# Reading a Nanobody Interface, One Change at a Time

The target is a nucleotidyltransferase domain-containing protein from Cereibacter sphaeroides.

Target sequence: QPGEDVTRMERILGERIARRKALLDRAADRVRQVARTKGVEVRFFGSYADGFLDAESDLDVLVMGNLDSQVREDIFSALERATADLDVVLDLIEAQRAPHLVEGSIP

Starting binder, a nanobody numbered sequentially along its chain: EVQLVESGGGLVQAGGSLRLSCAASGRTLGILAMGWFRQAPGKERTFVARIDWIDGSTYYADSVKGRFTISRDNAKNTVYLQMNSLKPEDTAIYYCAANVVITDDSMERYWGQGTQVTVSS

Modelled complex:
């Protein structure tokens, strides 16, 4: 029953991906809240930004602006603490160090 | 198991238009989404547009919103990218991508070989 097998696989995987997206949306909201408190702009890139998610997708975050090392460490630590209770891995990158990632990113 | 073939690229003047096509063949049941990425010389491949297969929802990178339109023909397993008001910065190789279900807990992304779009000033 190949067509029935594919339909079942679509349903199961689709539900897992929807759950992953909801989790990433929650993490992104917390990241945005920390960014507002710290006075820094964040953007998202990677599979979260393009929506081509899988069940294991991480949250890729660009931290905008020119940051000295103490400010950077303060912001990165706050972001990780804010999402520590979620089963999400943050990939935090300074946009200054990877300007090529800014195109295609989303707020 | 899935082959994606792009067409429609070429050389066009700034302000002009092009329409890209991407036809999926092979094991095309279970397509979850199709879309387009692009890679300019010396840069990373970046997202352009996506259409979700179940409900037809469309999504765009900010740099192309209002100028590019993604659409589909389900009968042909084909996605299109209408590119209007083209700018030199749109110059890139455009790649079609598809996410396809493999098992109940896995999927695979397939890529086409790309089609060159060159926008001259």
């Amino acid at each position: 029953q190949p067509g029935e097998d594919v339909t079942r696989m679509e349903r199961i995987l689709g539900e897992r991906i929807a759950r992953r997206k909801a989790l990433l949306d929650r993490a992104a909201d917390r990241v945005r809240q920390v960014a507002r408190t710290k006075g820094v702009e964040v953007r998202f890139f990677g599979s979260y930004a393009d929506g081509f998610l899988d069940a294991e997708s991480d949250l890729d975050v660009l931290v905008m602006g020119n940051l000295d090392s103490q400010v950077r460490e303060d912001i990165f630590s706050a972001l990780e603490r804010a999402t520590a209770d979620l089963d999400v891995v943050l990939d935090l990158i300074e946009a200054q160090r990877a300007p090529h990632l800014v195109e295609g990113s989303i707020p | 198991e899935v082959q994606l073939v792009e067409s429609g690229g070429g050389l066009v003047q700034a302000g002009g238009s092009l329409r890209l096509s991407c036809a999926a063949s092979g094991r095309t049941l279970g397509i979850l989404a199709m879309g387009w990425f692009r890679q300019a010389p010396g840069k990373e491949r970046t997202f352009v547009a996506r259409i979700d297969w179940i409900d037809g929802s469309t999504y765009y990178a900010d740099s192309v919103k209002g100028r590019f339109t993604i659409s589909r023909d389900n009968a042909k397993n084909t996605v299109y990218l209408q590119m209007n008001s083209l700018k030199p910065e749109d110059t890139a190789i455009y790649y079609c991508a598809a996410n396809v279900v493999i098992t109940d807990d896995s999927m695979e992304r397939y890529w086409g070989q790309g089609t060159q779009v060159t926008v001259s000033s």

Nothing here was measured in a laboratory: the structures and the binding outcomes alike are computational predictions.

## 1. I31L + S106I

Problem: Indicate whether I31L in CDR1 + S106I in CDR3 raises, lowers or preserves predicted binding to the target.

Solution: The pair is predicted to lower it, so the starting design remains the incumbent. There, the binder's I31 only grazes the target's E10, and S106 only brushes L13. In the mutant, neither new side chain finds a definite place on the target. I31L trades one greasy side chain for another of equal size, whereas S106I puts a bulkier, greasy group where a small polar one was. That may be the costlier swap, but the changes come together and cannot be separated.

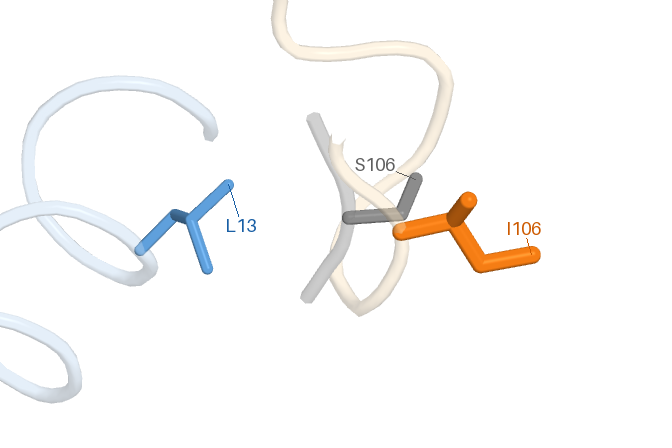
Close-up of S106I, with the old side chain in gray, the new one in orange and the target's L13 in blue. In every panel, a dashed line is a polar contact in that particular model; the description keeps to bonds found in a majority of the models.

## 2. N99H + D104P

Problem: For a short report, what is the expected effect on binding of N99H + D104P, both in CDR3?

Solution: It is expected to diminish binding, and the incumbent stays. In the incumbent, the binder's N99 lies against the target's F52, while D104 forms a salt bridge with R8 and rests on M9 and I12. The mutant has no dependable placement for either residue. Proline carries no charge, so the salt bridge to R8 cannot survive D104P, which may be part of the loss. How much N99H adds is unknown.

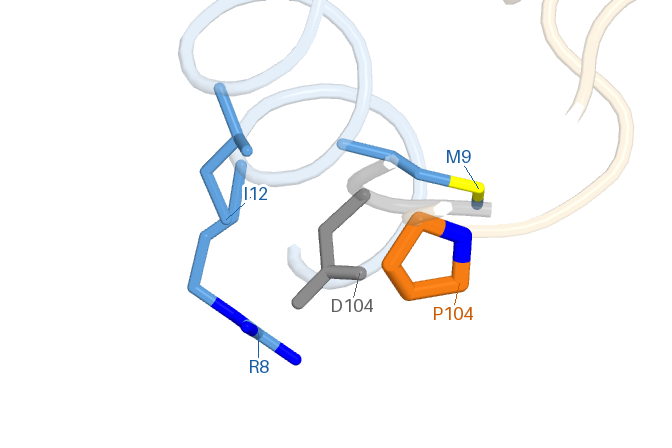
Close-up of D104P, with the target's R8, M9 and I12.

## 3. Y59H + R109K

Problem: What happens to predicted binding in the mutant that joins Y59H in CDR2 + R109K in CDR3?

Solution: It likely goes up, and this mutant becomes the incumbent. Position 59 has no lasting contact with the target before or after. At 109, the arginine side chain hydrogen-bonds to the backbone of the target's F52 and lies against that residue; lysine keeps only the second contact. Elsewhere, the binder's N99 side chain gains a hydrogen bond to the backbone of L53. Lysine preserves the positive charge and still covers F52, but the contacts do not show why the pair does better, nor which change deserves the credit.

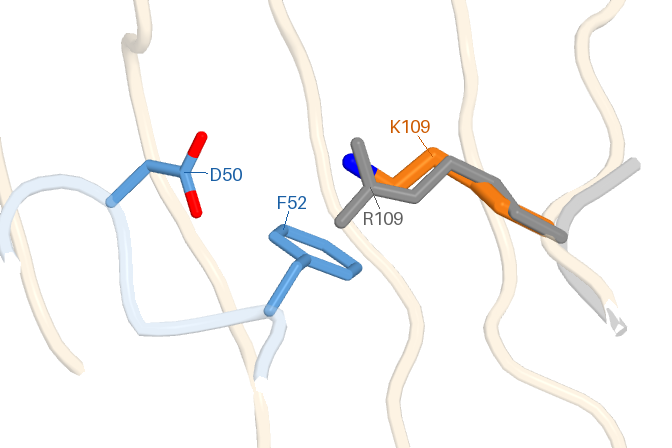
Close-up of R109K, with the target's D50 and F52.

## 4. L32F

Problem: Briefly, L32F in CDR1 and predicted binding?

Solution: No real effect is predicted, so the incumbent is kept. The binder's L32 sits against the target's E10, while F32 turns up against G14 and I17. Around it, contacts are traded. L29 reaches M9, but G30 loses its backbone hydrogen bond to E10, and M107 no longer touches D54. The binder's D105 gives up its salt bridge with R16 and meets it through a backbone hydrogen bond instead. Phenylalanine is larger but still hydrophobic, which probably lets it find a greasy surface of its own.

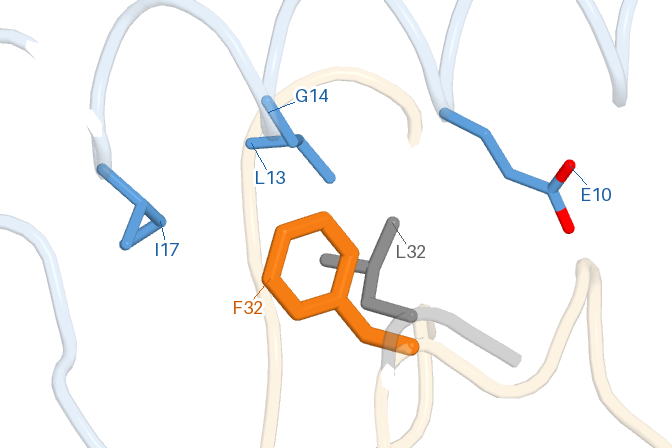
Close-up of L32F, with the target's E10, L13, G14 and I17.

## 5. L32I

Problem: Indicate whether L32I, at the same CDR1 position, raises, lowers or preserves predicted binding.

Solution: It is predicted to lower it, and the incumbent stays. Leucine rests against the target's E10; with isoleucine, the model reaches no trustworthy placement, so there are no new contacts to read. The two side chains match in size and greasiness and differ only in where they branch. Shape may therefore matter here, though the contacts cannot confirm it.

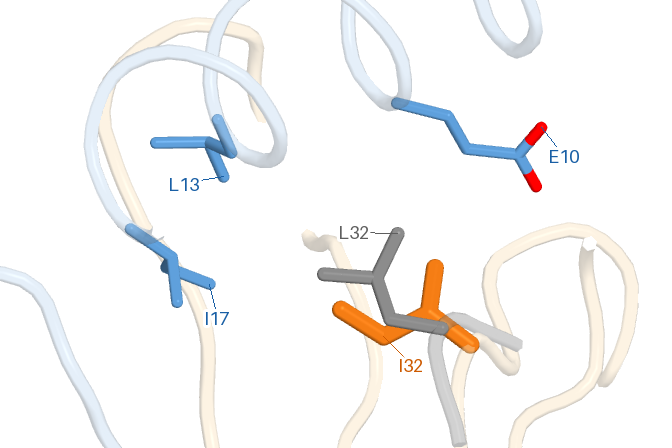
Close-up of L32I, with the target's E10, L13 and I17.

## 6. A33V

Problem: What, in brief, is the expected effect of A33V in CDR1 on binding?

Solution: It is expected to enhance binding, and A33V joins the incumbent. The contact partner does not change: alanine lies against the target's F52, and so does valine. Valine is simply larger and greasier, so it probably covers more of that aromatic ring.

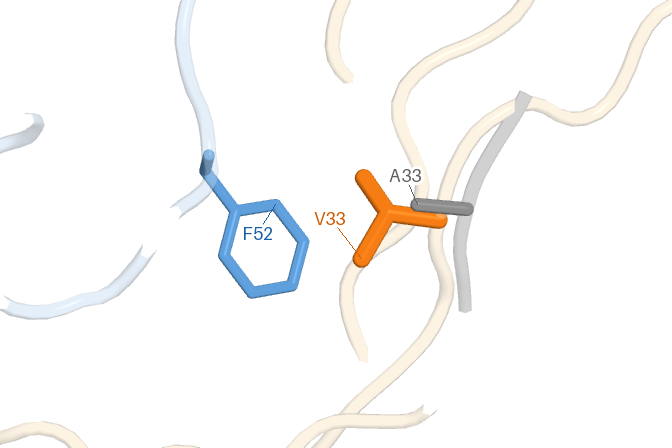
Close-up of A33V, with the target's F52.

## 7. L32P

Problem: What happens to predicted binding in the L32P mutant, again in CDR1?

Solution: It likely goes down, so the incumbent holds. In the current incumbent, the binder's L32 sits against the target's L13, and proline keeps no lasting contact at all. The binder's W53 gains E10, but L29 lets go of V6, and V101 comes away from M9 and E10. Proline is smaller than leucine and stiffens the backbone, which may disturb the neighbouring contacts as well as its own.

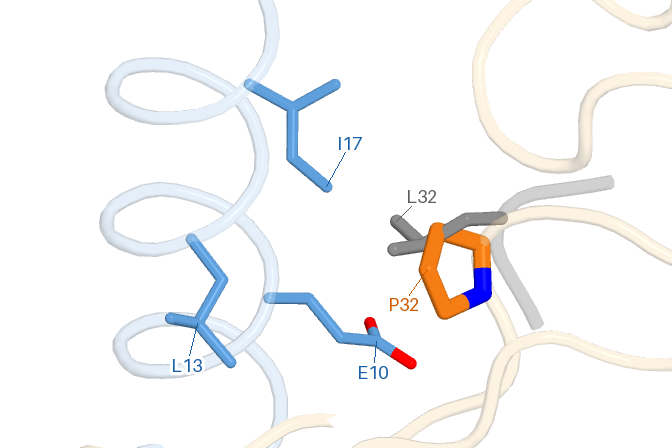
Close-up of L32P, with the target's E10, L13 and I17.

## 8. R50S

Problem: Briefly, R50S in CDR2 and predicted binding?

Solution: It improves it, by a large predicted margin, and R50S is carried forward. Both side chains hydrogen-bond to the backbone of the target's D50 and touch F52; only arginine also lies on G51. Around the shorter serine, the binder's F47 reaches A49, A61 meets G104, and D62 pairs backbone to backbone with S105. In exchange, N99 loses its hydrogen bond to L53, and V101 loses L13. Serine is small yet polar, so it may keep the useful hydrogen bond while making room for its neighbours.

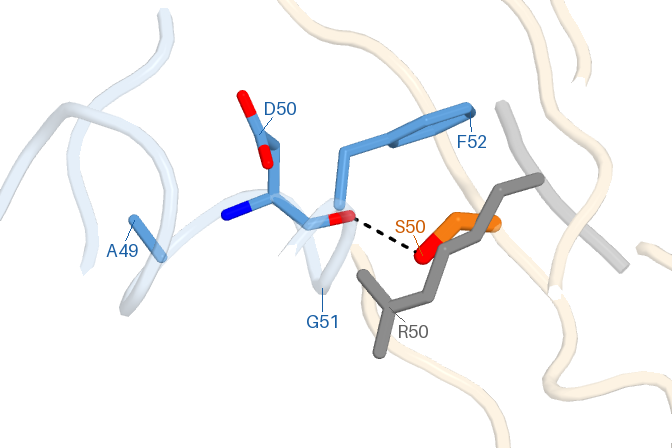
Close-up of R50S, with the target's A49, D50, G51 and F52.

## 9. L29F + D104L

Problem: Indicate whether L29F in CDR1 + D104L in CDR3 raises, lowers or preserves predicted binding.

Solution: The pair is predicted to lower it, and the incumbent stays. The direct contacts look unchanged: residue 29 still lies on the target's V6, and residue 104 still rests on M9 and I12, with its backbone hydrogen-bonded to R16. What disappears is the hydrogen bond from the binder's S63 to the backbone of E103. D104L also removes a negative charge close to the basic R16, a plausible cost, but the changes are not tested apart.

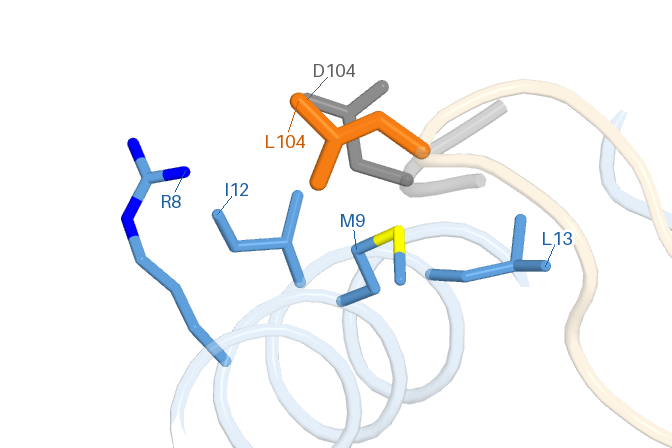
Close-up of D104L, with the target's R8, M9, I12 and L13.

## 10. G35E

Problem: In short, what is the expected effect of G35E in CDR1 on binding?

Solution: It is expected to diminish binding severely, so the incumbent stays. The binder's G35 merely skims the target's F52, and once glutamate replaces it no credible placement emerges. Glycine has no side chain, so any large replacement must find space that may not exist.

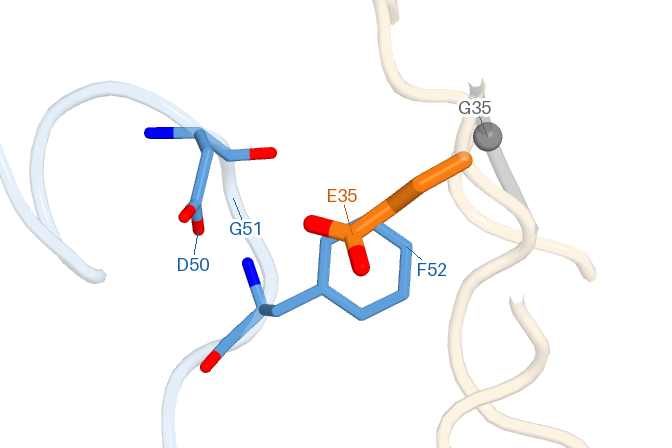
G35E laid onto the earlier design's pose, with the target's D50, G51 and F52.

## 11. M107F

Problem: What happens to predicted binding in the M107F mutant, changed in CDR3?

Solution: It likely stays put, and the incumbent is retained. The binder's M107 nestles against the target's L13, I17 and D54. Phenylalanine keeps L13 and D54 but exchanges I17 for L53, while the framework residue E44 loses its contact with H100. Both side chains are large and hydrophobic, which probably explains why one can stand in for the other.

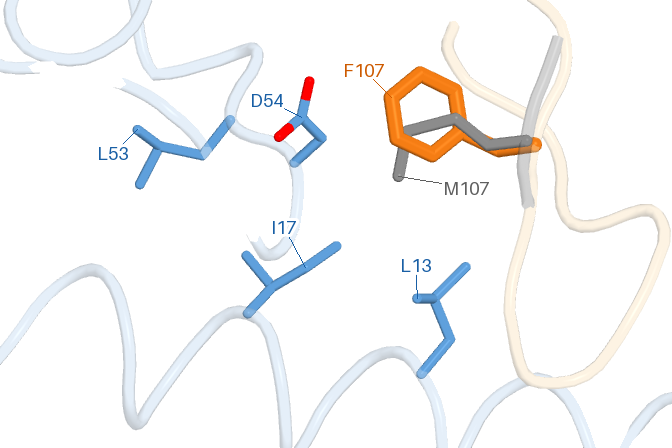
Close-up of M107F, with the target's L13, I17, L53 and D54.

## 12. H59Y

Problem: Briefly, H59Y in CDR2, which restores the starting residue, and predicted binding?

Solution: No real effect is predicted, so the incumbent keeps its histidine. H59 now rests on the target's G51; tyrosine does too, and adds K21. Both are aromatic rings with some polarity, so the exchange is probably mild. This also bears on Y59H + R109K: if position 59 matters this little, R109K is the likelier source of that gain, although the surrounding design has changed since.

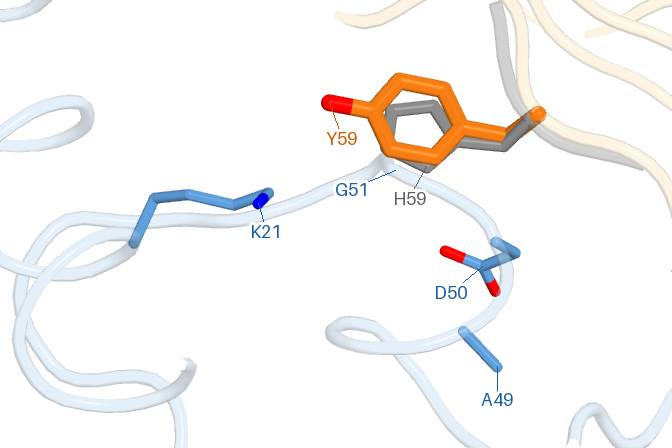
Close-up of H59Y, with the target's K21, A49, D50 and G51.

## 13. D105E

Problem: Indicate whether D105E in CDR3 raises, lowers or preserves predicted binding.

Solution: It is predicted to preserve it, and the incumbent stays. The binder's D105 makes a salt bridge with the target's R16. The longer glutamate lies against R16 without forming that bridge, yet its negative charge remains beside the positive one, which may be enough.

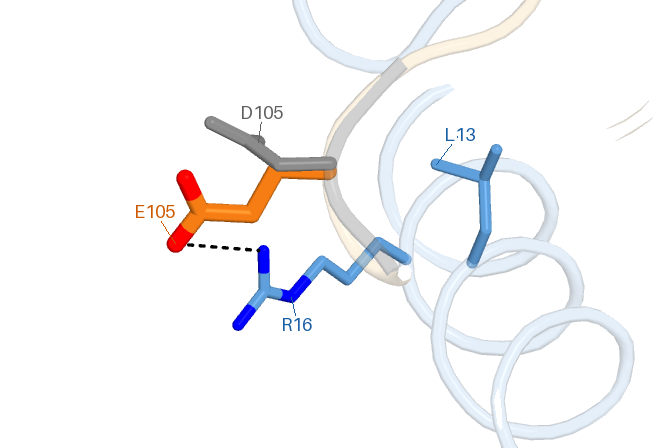
Close-up of D105E, with the target's L13 and R16.

## 14. K109A

Problem: What would one expect K109A in CDR3 to do to binding?

Solution: It is expected to diminish it, so the incumbent keeps its lysine. K109 lies along the target's F52. Alanine leaves F52, the binder settles in a different pose, and the backbone of A109 hydrogen-bonds to Q33. Alanine is short and uncharged, so it probably cannot replace lysine's cover over the ring.

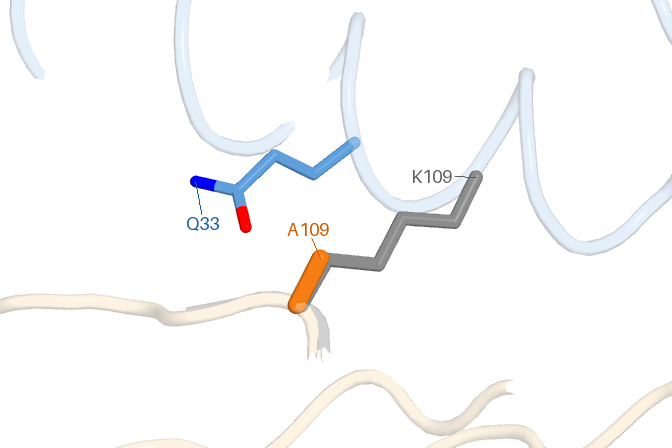
K109A, with the old binder laid onto the new pose and the target's Q33 drawn.

## 15. T103R

Problem: What happens to predicted binding in the T103R mutant, also in CDR3?

Solution: It likely goes down, and the incumbent stays. The binder's T103 has only a light touch on the target's M9 and L13, and arginine retains only a faint one on M9. The visible damage is next door, where D104 comes away from M9 and I12. A long, charged side chain may crowd its neighbour out of place.

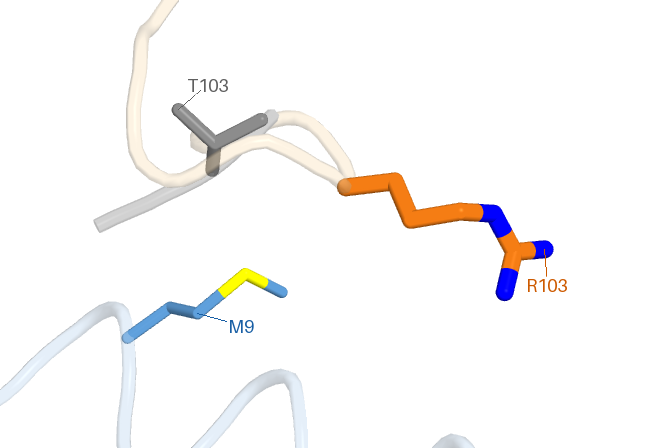
Close-up of T103R, with the target's M9.

## 16. D105G

Problem: Briefly, D105G in CDR3 and predicted binding?

Solution: It impairs it, by a large predicted margin, and the incumbent stays. The salt bridge with the target's R16 goes, leaving G105 with a glancing touch on M9 and L13. The binder's D104 also loses M9 and I12, and S63 loses its hydrogen bond to the backbone of E103. Unlike glutamate, glycine has no negative charge to offer R16, a likely part of the cost.

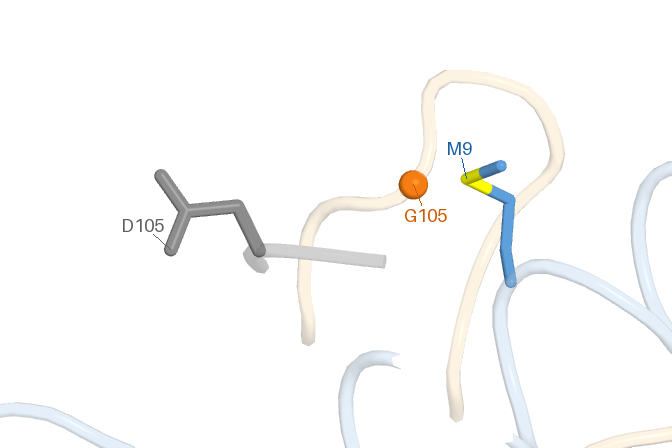
D105G, with the old binder laid onto the new pose and the target's M9 drawn.

## 17. G35Y

Problem: Indicate whether G35Y in CDR1 raises, lowers or preserves predicted binding.

Solution: It is predicted to lower it greatly, and the incumbent stays. Glycine's slight touch on the target's F52 gives way to no reliable placement, just as with G35E. Tyrosine is uncharged and glutamate is charged, so their shared bulk is the simpler explanation.

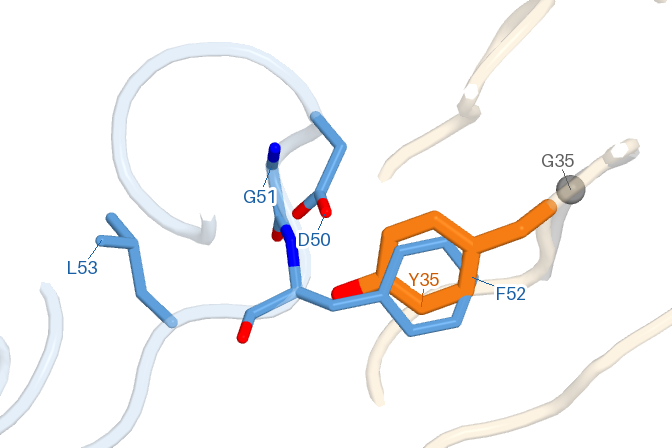
G35Y laid onto the earlier design's pose, with the target's D50, G51, F52 and L53.

## 18. D105P

Problem: What is the expected effect on binding of D105P in CDR3?

Solution: It is expected to diminish binding severely, so the incumbent stays. The aspartate's salt bridge with the target's R16 is replaced by no definite placement. Proline, like glycine, lacks the negative charge, and its rigidity may add to the harm.

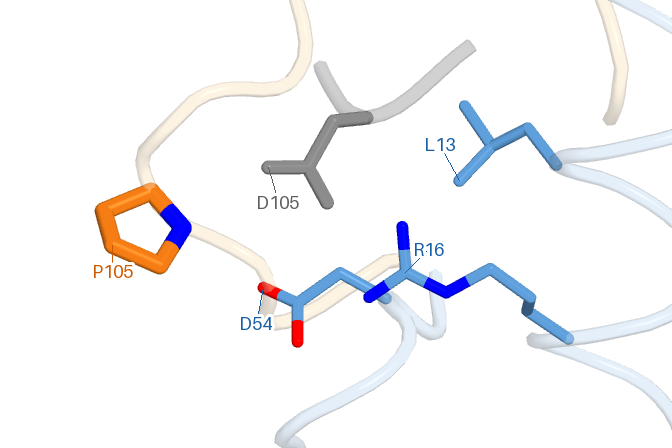
D105P laid onto the earlier design's pose, with the target's L13, R16 and D54.

## 19. N99I

Problem: What happens to predicted binding in the N99I mutant, changed in CDR3?

Solution: It likely goes down, and by a wide margin, so the incumbent stands. The binder's N99 lies against the target's F52, but isoleucine yields no settled placement. A greasy side chain might seem suited to an aromatic neighbour, so that contact does not explain the result. Losing asparagine's polarity may matter.

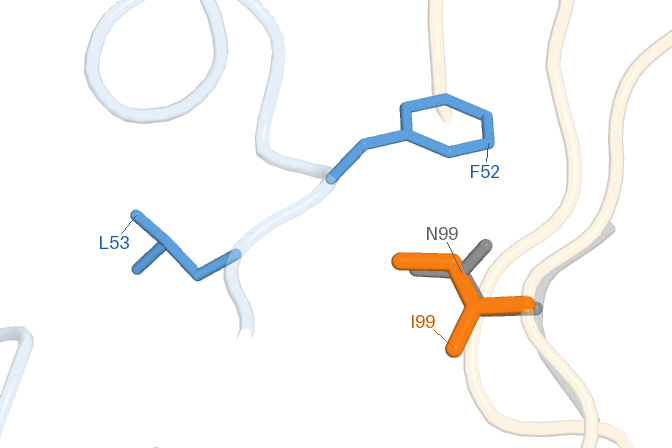
Close-up of N99I, with the target's F52 and L53.

The overall best is the last incumbent, which carries A33V + R50S + Y59H + R109K and is predicted to bind far better than the start.

Final sequence: EVQLVESGGGLVQAGGSLRLSCAASGRTLGILVMGWFRQAPGKERTFVASIDWIDGSTHYADSVKGRFTISRDNAKNTVYLQMNSLKPEDTAIYYCAANVVITDDSMEKYWGQGTQVTVSS

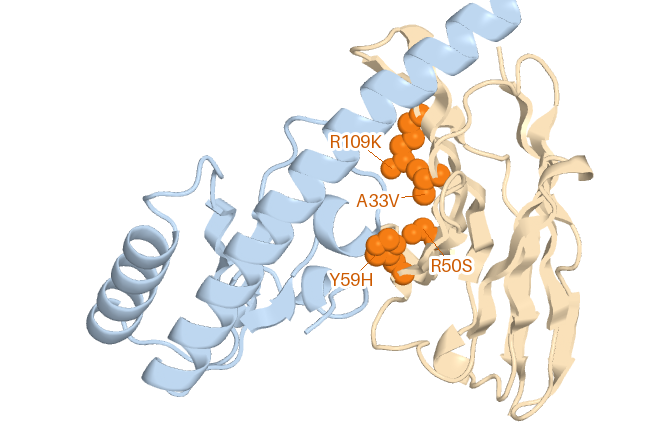
The whole final complex, with the target in pale blue, the binder in pale orange and the side chains that differ from the start as orange spheres.

## What this target wants from a binder

The predictions favor a binder that closes around the target's F52. Position 33 wants a compact greasy side chain, with valine ahead of alanine. Position 109 wants a long, positively charged one: lysine is probably better than arginine, and alanine is worse. Position 50 wants something small and polar that still bonds to the backbone of D50. Asparagine is best kept at 99, and glycine at 35, where both bulky replacements fail badly.

Along the target's helix, position 105 needs a negative charge facing R16; aspartate and glutamate serve about equally, while glycine and proline do not. Position 107 accepts a large hydrophobic residue. Position 32 accepts leucine or phenylalanine, but not isoleucine or proline. D104 is best left alone, though its replacements were only tried alongside other changes, and arginine at 103 is best avoided. Position 59 is forgiving.

Framework residues complete the predicted interface and deserve protection: R38 and S63 at E103, D62 at R43 and S105, and E44 at H100.